Researcher: An arginine projects from one strand of this site, which also holds four lysines and a helix. The target is a GATA-type domain-containing protein from Pleosporales, and the binder an antibody Fv, numbered sequentially along each chain.

Target: MASESHQHSKEPSNPNASESPFKVTMQYDPQGEWTLHRLESATSFGCGQCNKQKKAKLVATRHGQWDDLCCNGCYGLLLSKGK

Starting design: VH: QVQLQQSAAELARPGASVKMSCKASGYIFIIFGMHWIKQRPGQGLEWIGYIDPGSGETEYNQKFRDKTTLTADKSSSTAYMQLSSLTSEDSAVYYCARDIDYSTGDIYWGQGTLVTVSA VL: QAVVTQESALTTSPGETVTLTCRSSTGAVTEDNAANWVQEKPDHLFTGLIGGTDDRTPGVPARFSGSLIGDKAALTITGAQTEDEAIYFCALWYEGSWVFGGGTKLTVL

This is the structural model for those sequences.
């Protein structure tokens, strides 16, 4: 049910979204196909956009799926190009 | 283009407080951490702490925890640092710097704010 | 209480390759230390070069590269230019704090 976040949307991102393998403390409003998430702790993951390993609290999913992750840097670039 | 525009130099007396700003442009403010760094003549660089402007979460170098307060205003894309109980040891240039990824690199630097503490 | 150590000064010539190093008092430098390199030019002009060990900042010339070499982080300038004369700082992340090295003064003759 509802998130305990103080200031951010509780909207479901996608009814077909896969279950997160990490503990998410905040979800930002979706931007196109991308949803940015804040994790409880800095977490290692591979970014599918730049193909680099990251250790960070911010990660974006595409179409609610956690199998192709995007780092905040690439997320920012994708959004600025779409602007 | 990414720019970090810092506020003007401050002249203050011991015991006072100053609050400086770092206005960000050319990127999405809330998705990158903002670090603050102190440079004293002959002392090198010291990391003060950072703020996540999306959540307001902060982390401080223990040395500066009782000296500094970091805040951010999402609507103006501006980060702030307040220094309290100023002493001559606080005379320095203070920089804001944007992280590449949350909690990783310091990639874009502001031009610095000079603080001079003088009786 | 980590100490980060850099060469105090290095001299090179235009066109030469030079490598600056960044050593940790706690042991080998790894990717978890997220080595950063920044360039300082006169009047406190700081330019970020490398973050996350090897991630070059957009706009930084390709002659600058970051890596781990042995137990240290390294900044390599391939084909140094006279405008590369500057002070170079590294910073290493330890849980809870960034620690800067003392800086390397690079002279290009």
């Amino acid at each position: 049910m509802a998130s305990e976040s103080h200031q951010h949307s509780k909207e479901p991102s996608n009814p077909n979204a896969s279950e997160s393998p990490f503990k998410v403390t905040m979800q930002y409003d979706p931007q196109g196909e991308w949803t940015l998430h804040r994790l409880e702790s800095a977490t290692s993951f591979g970014c599918g956009q730049c193909n680099k390993q990251k250790k960070a609290k911010l990660v974006a999913t595409r179409h609610g799926q956690w199998d192709d992750l995007c780092c905040n840097g690439c997320y920012g670039l994708l959004l600025s190009k779409g602007k | 283009q990414v720019q970090l525009q810092q506020s003007a130099a401050e002249l203050a007396r011991p015991g006072a407080s100053v609050k400086m700003s770092c206005k960000a442009s050319g990127y999405i403010f809330i998705i990158f951490g903002m670090h603050w760094i102190k440079q004293r003549p002959g002392q090198g660089l010291e990391w003060i702490g950072y703020i996540d402007p999306g959540s307001g979460e902060t982390e401080y170098n223990q040395k500066f925890r009782d000296k500094t307060t970091l805040t951010a205003d999402k609507s103006s894309s501006t980060a702030y640092m307040q220094l309290s109980s100023l002493t001559s040891e606080d005379s320095a240039v203070y920089y804001c710097a944007r992280d590449i990824d949350y909690s990783t690199g310091d990639i874009y630097w502001g031009q610095g704010t000079l603080v001079t503490v003088s009786a | 209480q980590a100490v980060v150590t850099q060469e105090s000064a290095l001299t090179t010539s235009p066109g030469e390759t030079v490598t600056l190093t960044c050593r940790s008092s706690t042991g080998a430098v790894t990717e978890d230390n997220a080595a950063n390199w920044v360039q300082e030019k006169p009047d406190h002009l700081f330019t970020g070069l490398i973050g996350g060990t090897d991630d070059r900042t957009p706009g930084v010339p390709a002659r600058f590269s970051g890596s781990l070499i042995g137990d240290k982080a390294a900044l390599t300038i391939t084909g140094a230019q006279t405008e590369d004369e500057a002070i170079y700082f590294c910073a290493l992340w330890y849980e809870g704090s960034w620690v800067f090295g003392g800086g390397t003064k690079l002279t290009v003759l």

Modeller: Every structure and outcome here is computed, and none is measured. Each mutant is compared with the incumbent, the best design so far.

Researcher: What does heavy I28T do? In CDR-H1, Ile28 rests against the target's helical Leu79.

Modeller: It ranks lower and yields no reliable pose. Threonine probably offers leucine less hydrophobic surface.

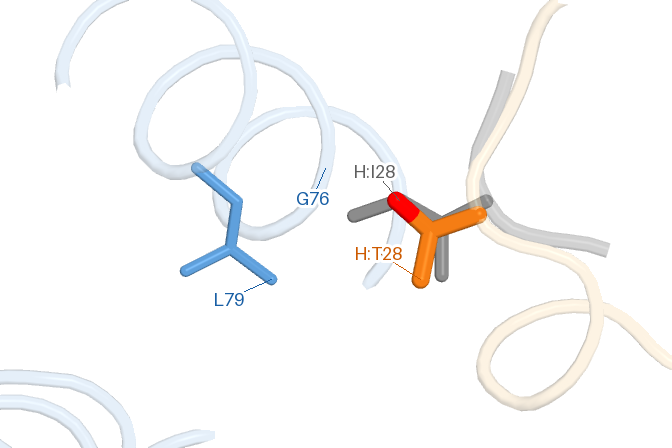
Heavy I28T near target Gly76 and Leu79, with the old side chain gray, the new orange and the target blue. These views use one predicted model apiece and draw its polar contacts as dashes; a bond that most other predictions lack is treated as absent in the text.

Researcher: And heavy I28T with S55A and Y102D? Ser55 in CDR-H2 meets target Arg38, while Tyr102 in CDR-H3 grazes Lys55 and Ala56.

Modeller: This mutant ranks higher and becomes the incumbent. Thr28 skims Leu79, and Ala55 lies against Arg38. Asp102 contacts Ala56 and hydrogen-bonds to the backbone of Lys57 and Leu58, and through its own backbone to Asn72. Those bonds plausibly explain the gain, though three mutations arrive together.

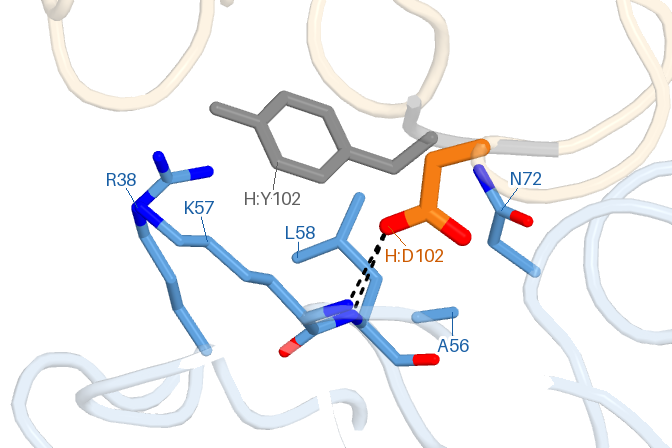
Heavy Y102D with target Arg38, Ala56, Lys57, Leu58 and Asn72.

Researcher: What about heavy I30R, F32Y and S103Y? Ile30 touches target Tyr28, Phe32 covers Asn72, Gly73 and Gly76, and Ser103 meets Lys55.

Modeller: The predicted effect is strongly negative, with no dependable pose. Added bulk or positive charge could be responsible.

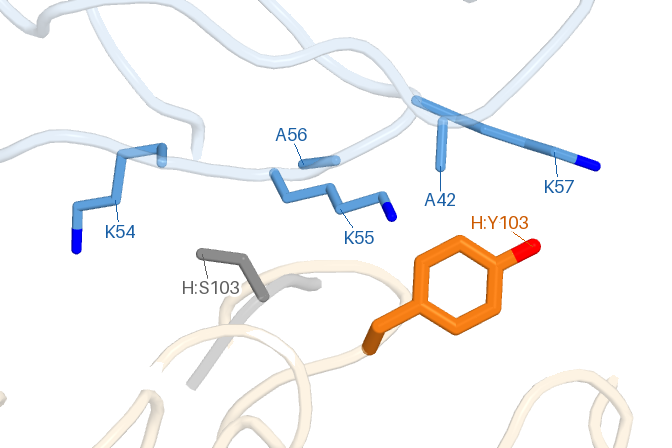
Heavy S103Y with target Lys54, Lys55, Ala56 and Lys57.

Researcher: Heavy Thr104 brushes target Lys54. How does T104Y fare?

Modeller: It underperforms in silico. Tyrosine packs and hydrogen-bonds with Lys54, but the pose shifts and light Glu95 loses its salt bridge to target Lys55. The ring seems to cost more than it adds.

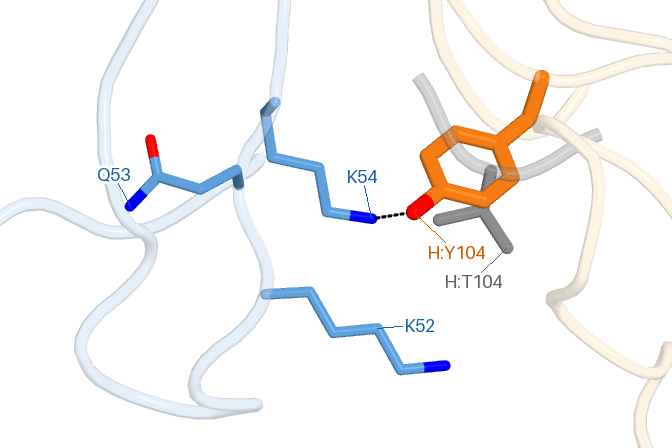
Heavy T104Y with target Lys52, Gln53 and Lys54.

Researcher: And heavy D106S, where the CDR-H3 aspartate has no lasting target contact?

Modeller: It is predicted to be beneficial and is carried forward. Serine makes no lasting contact either, so the contacts leave this unexplained.

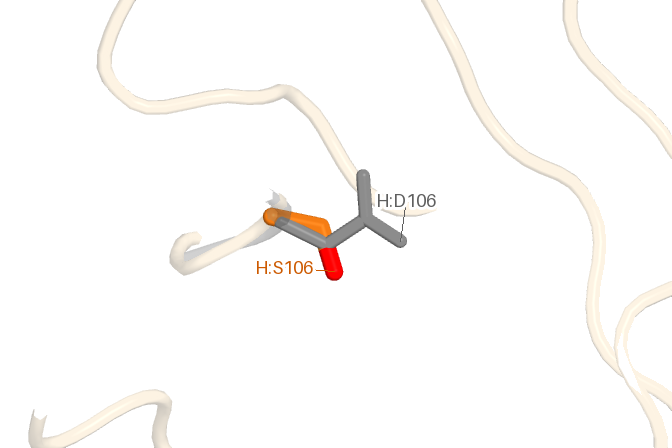
Heavy D106S, with no target residue close enough to draw.

Researcher: Take heavy D52Y with D102N. Asp52 forms a salt bridge with target Arg38, and Asp102 binds the backbone of Lys57 and Leu58.

Modeller: The pair ranks far lower, without a trustworthy pose. Removing two negative charges probably suits this basic surface poorly.

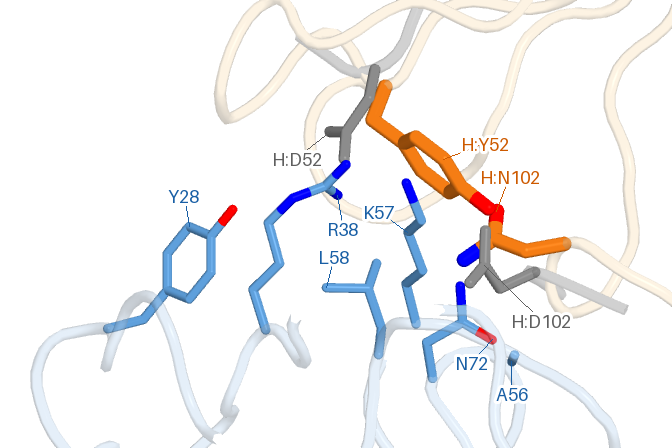
Heavy D102N and D52Y with target Arg38, Lys57, Leu58 and Asn72.

Researcher: Suppose heavy I30R and S103Y accompany light S97R. The first two positions touch target Tyr28 and Lys55, while Ser97 has no stable partner.

Modeller: That is predicted to be very harmful, and the pose is uncertain. Both mutants containing I30R and S103Y fall sharply, which casts suspicion on that pair without separating them.

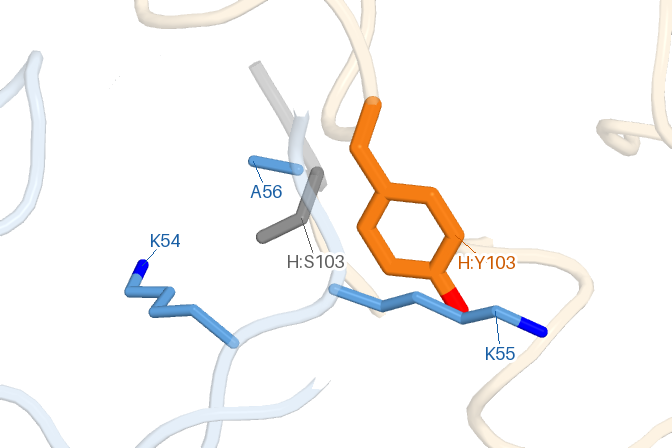
Heavy S103Y with target Lys54, Lys55 and Ala56.

Researcher: Heavy Tyr50 in CDR-H2 makes no persistent target contact. What comes of Y50S?

Modeller: It outperforms the incumbent in silico and replaces it. Ser50 also lacks a partner, so any benefit is presumably indirect.

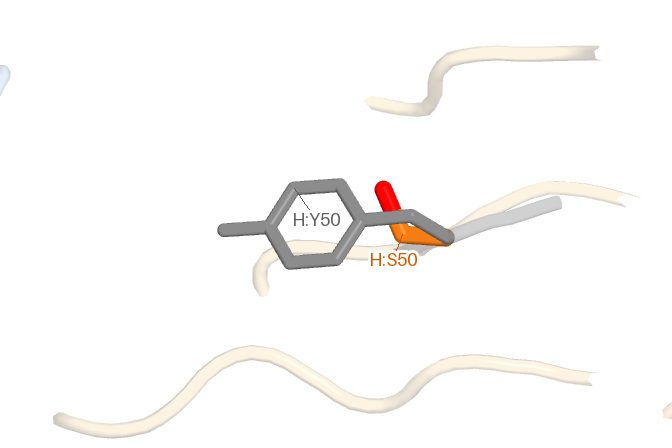
Heavy Y50S, with no target residue within drawing range.

Researcher: How about heavy A55T and D102T with light D55K? Ala55 touches target Arg38, Asp102 holds the backbone at Lys57 and Leu58, and light Asp55 pairs with Lys52.

Modeller: The mutant ranks much lower, and no convincing pose emerges. Lysine facing Lys52 should repel, and threonine may not replace the aspartate's bonds, but neither is isolated.

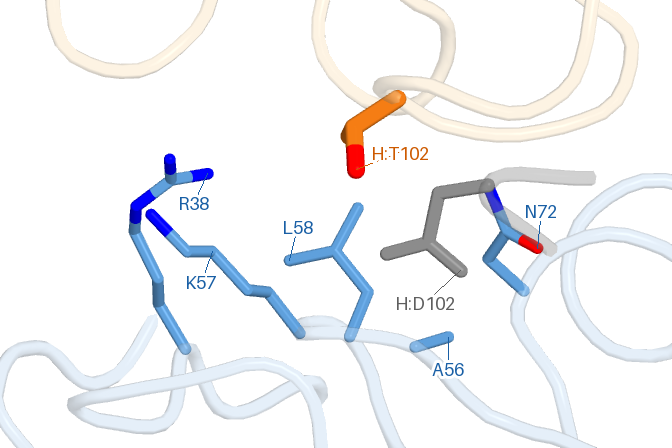
Heavy D102T with target Arg38, Ala56, Lys57, Leu58 and Asn72.

Researcher: And heavy I100T? Ile100 only grazes target Gly73.

Modeller: It is predicted to be highly deleterious. Thr100 has no steady contact, heavy Thr28 loses target Leu79, and heavy Phe32 loses Gly73 and Gly76. The isoleucine may brace CDR-H1 against the helix.

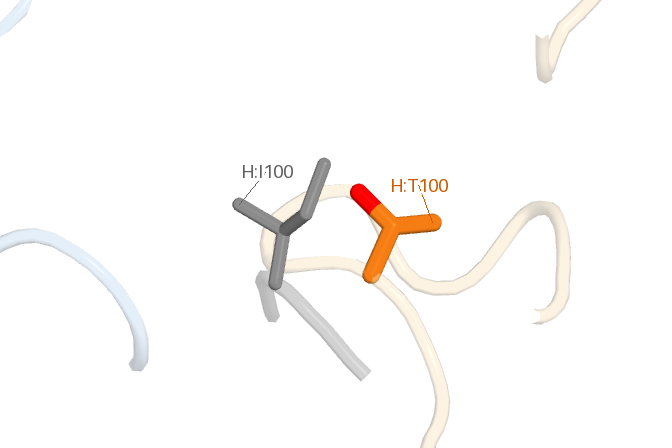
Heavy I100T, with no target residue near enough to show.

Researcher: Heavy Ala55 sits against target Arg38. What happens with A55R?

Modeller: It underperforms badly in silico. Arginine reaches target Met26 and Arg38, but puts two positive charges together, and heavy Asp52 stops packing against Arg38. Repulsion and crowding are likely causes.

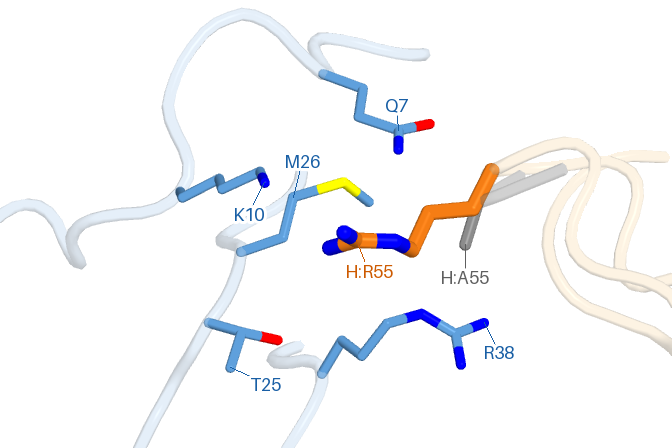
Heavy A55R with target Met26 and Arg38.

Researcher: What of heavy T104S with I107Y? Thr104 skims target Lys54, and Ile107 has no regular contact.

Modeller: The predicted effect is positive, and both join the incumbent. Those contacts stay as they are, but heavy Ser103 trades packing on target Lys55 for a hydrogen bond to its backbone. Either mutation might help settle the loop.

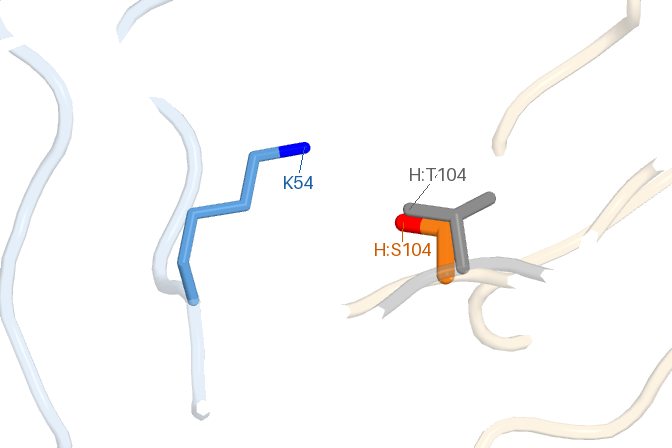
Heavy T104S with target Lys54.

Researcher: And heavy I30D with S104G? Ile30 leans on target Tyr28, and Ser104 brushes Lys54.

Modeller: They are predicted to be neutral, so the incumbent stays. Asp30 gains a backbone hydrogen bond with Tyr28, while Gly104 loses touch. Heavy Ser103 reverts to packing on Lys55, and heavy Glu57 loses its salt bridge to Lys57. Gains and losses may cancel.

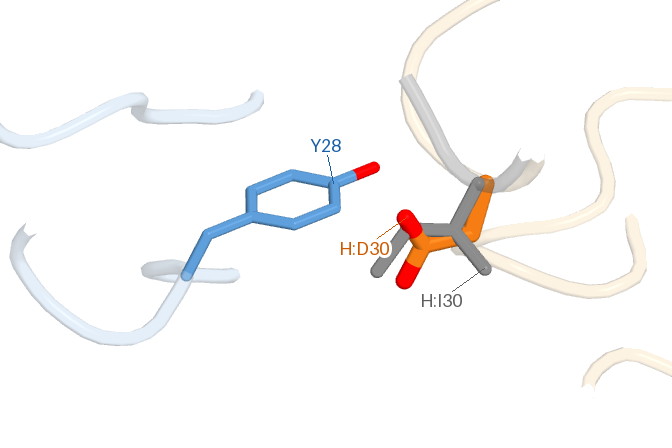
Heavy I30D with target Tyr28.

Researcher: What does heavy D102V do alone? Asp102 packs against target Ala56 and Leu58 and bonds with Lys57, Leu58 and Asn72.

Modeller: It ranks far lower. Valine merely grazes Lys55 and Ala56. Heavy Phe32 loses Gly76 and heavy Glu57 loses Lys57, although light Asp32 gains a salt bridge to Lys55. Valine's side chain cannot hydrogen-bond, which suggests the aspartate anchors the interface.

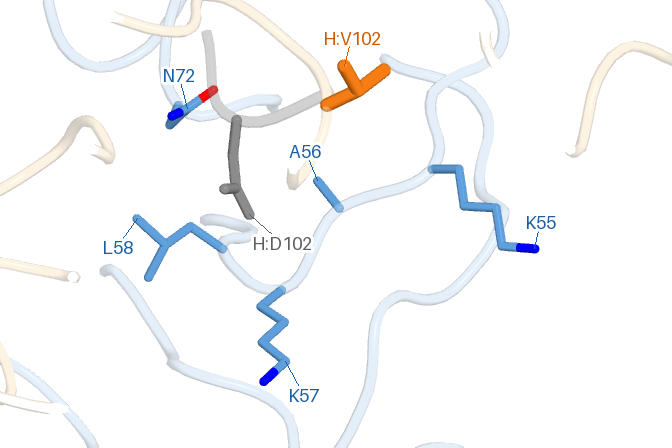
Heavy D102V with target Lys55, Ala56, Lys57, Leu58 and Asn72.

Researcher: Consider heavy D52I and G54L with light E95F. Asp52 pairs with target Arg38, Gly54 skims Met26 and Tyr28, and Glu95 pairs with Lys55.

Modeller: The predicted effect is severely negative, with no credible pose. Hydrophobic replacements cannot sustain those two salt bridges, a likely reason.

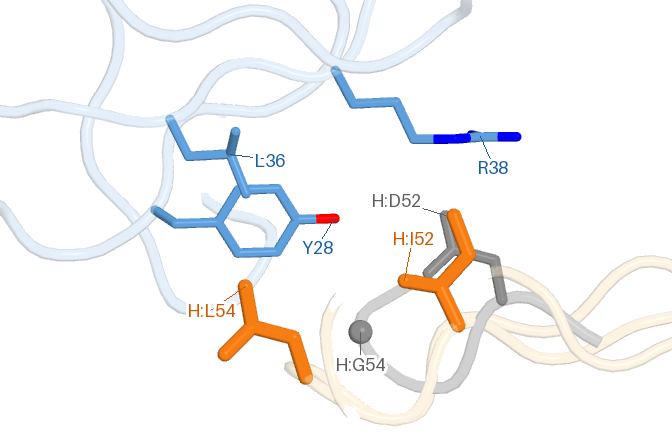
Heavy D52I and G54L with target Tyr28, Leu36 and Arg38.

Researcher: And heavy T28P and F32Y with light D55N? Thr28 touches target Leu79, Phe32 covers Gly73 and Gly76, and Asp55 forms a salt bridge with Lys52.

Modeller: The combination is predicted to be very deleterious. Pro28 keeps Leu79, but Tyr32 retains only Gly76, Asn55 touches Lys52 without the salt bridge, and heavy Ser103 loses its backbone bond to Lys55. Any of these losses could contribute.

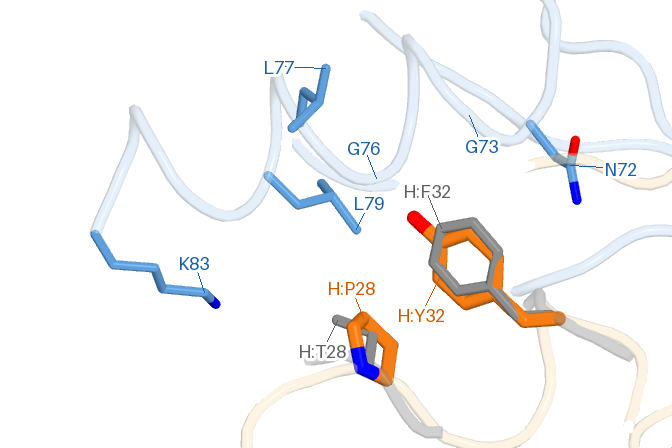
Heavy F32Y and T28P with target Gly73, Gly76 and Leu79.

Researcher: Which design is best overall?

Modeller: The one carrying heavy I28T, Y50S, S55A, Y102D, T104S, D106S and I107Y. It ranks far higher than the start, with a confidently predicted interface.

Final design: VH: QVQLQQSAAELARPGASVKMSCKASGYTFIIFGMHWIKQRPGQGLEWIGSIDPGAGETEYNQKFRDKTTLTADKSSSTAYMQLSSLTSEDSAVYYCARDIDDSSGSYYWGQGTLVTVSA VL: QAVVTQESALTTSPGETVTLTCRSSTGAVTEDNAANWVQEKPDHLFTGLIGGTDDRTPGVPARFSGSLIGDKAALTITGAQTEDEAIYFCALWYEGSWVFGGGTKLTVL

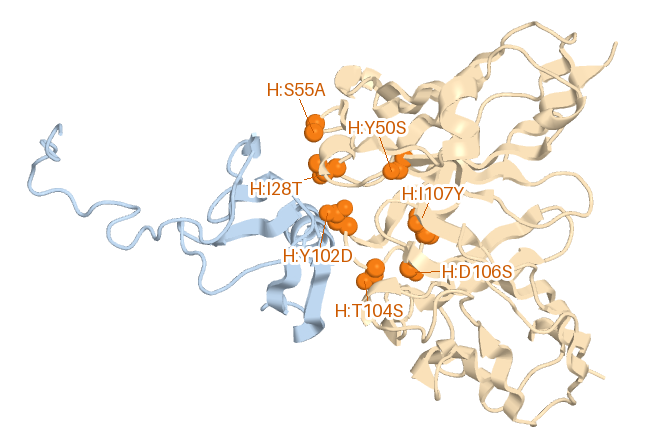
The final complex, with the target pale blue, the binder pale orange and changed side chains as orange spheres.

Researcher: What does this target want from a binder?

Modeller: The predictions favor acidic side chains facing its basic residues: heavy Asp52 at Arg38, heavy Glu57 at Arg38 and Lys57, heavy Asp101 at Lys54, light Asp55 at Lys52 and light Glu95 at Lys55. Heavy Asp102 and Ser103 supply hydrogen bonds to the target's backbone. Hydrophobic heavy Ile31 and Phe32 cover its helix, apparently supported by Ile100, and small residues suit heavy positions 55 and 104. The predictions disfavor positive charge beside Arg38, removing the paired acids, a ring at heavy 104 and threonine at heavy 100.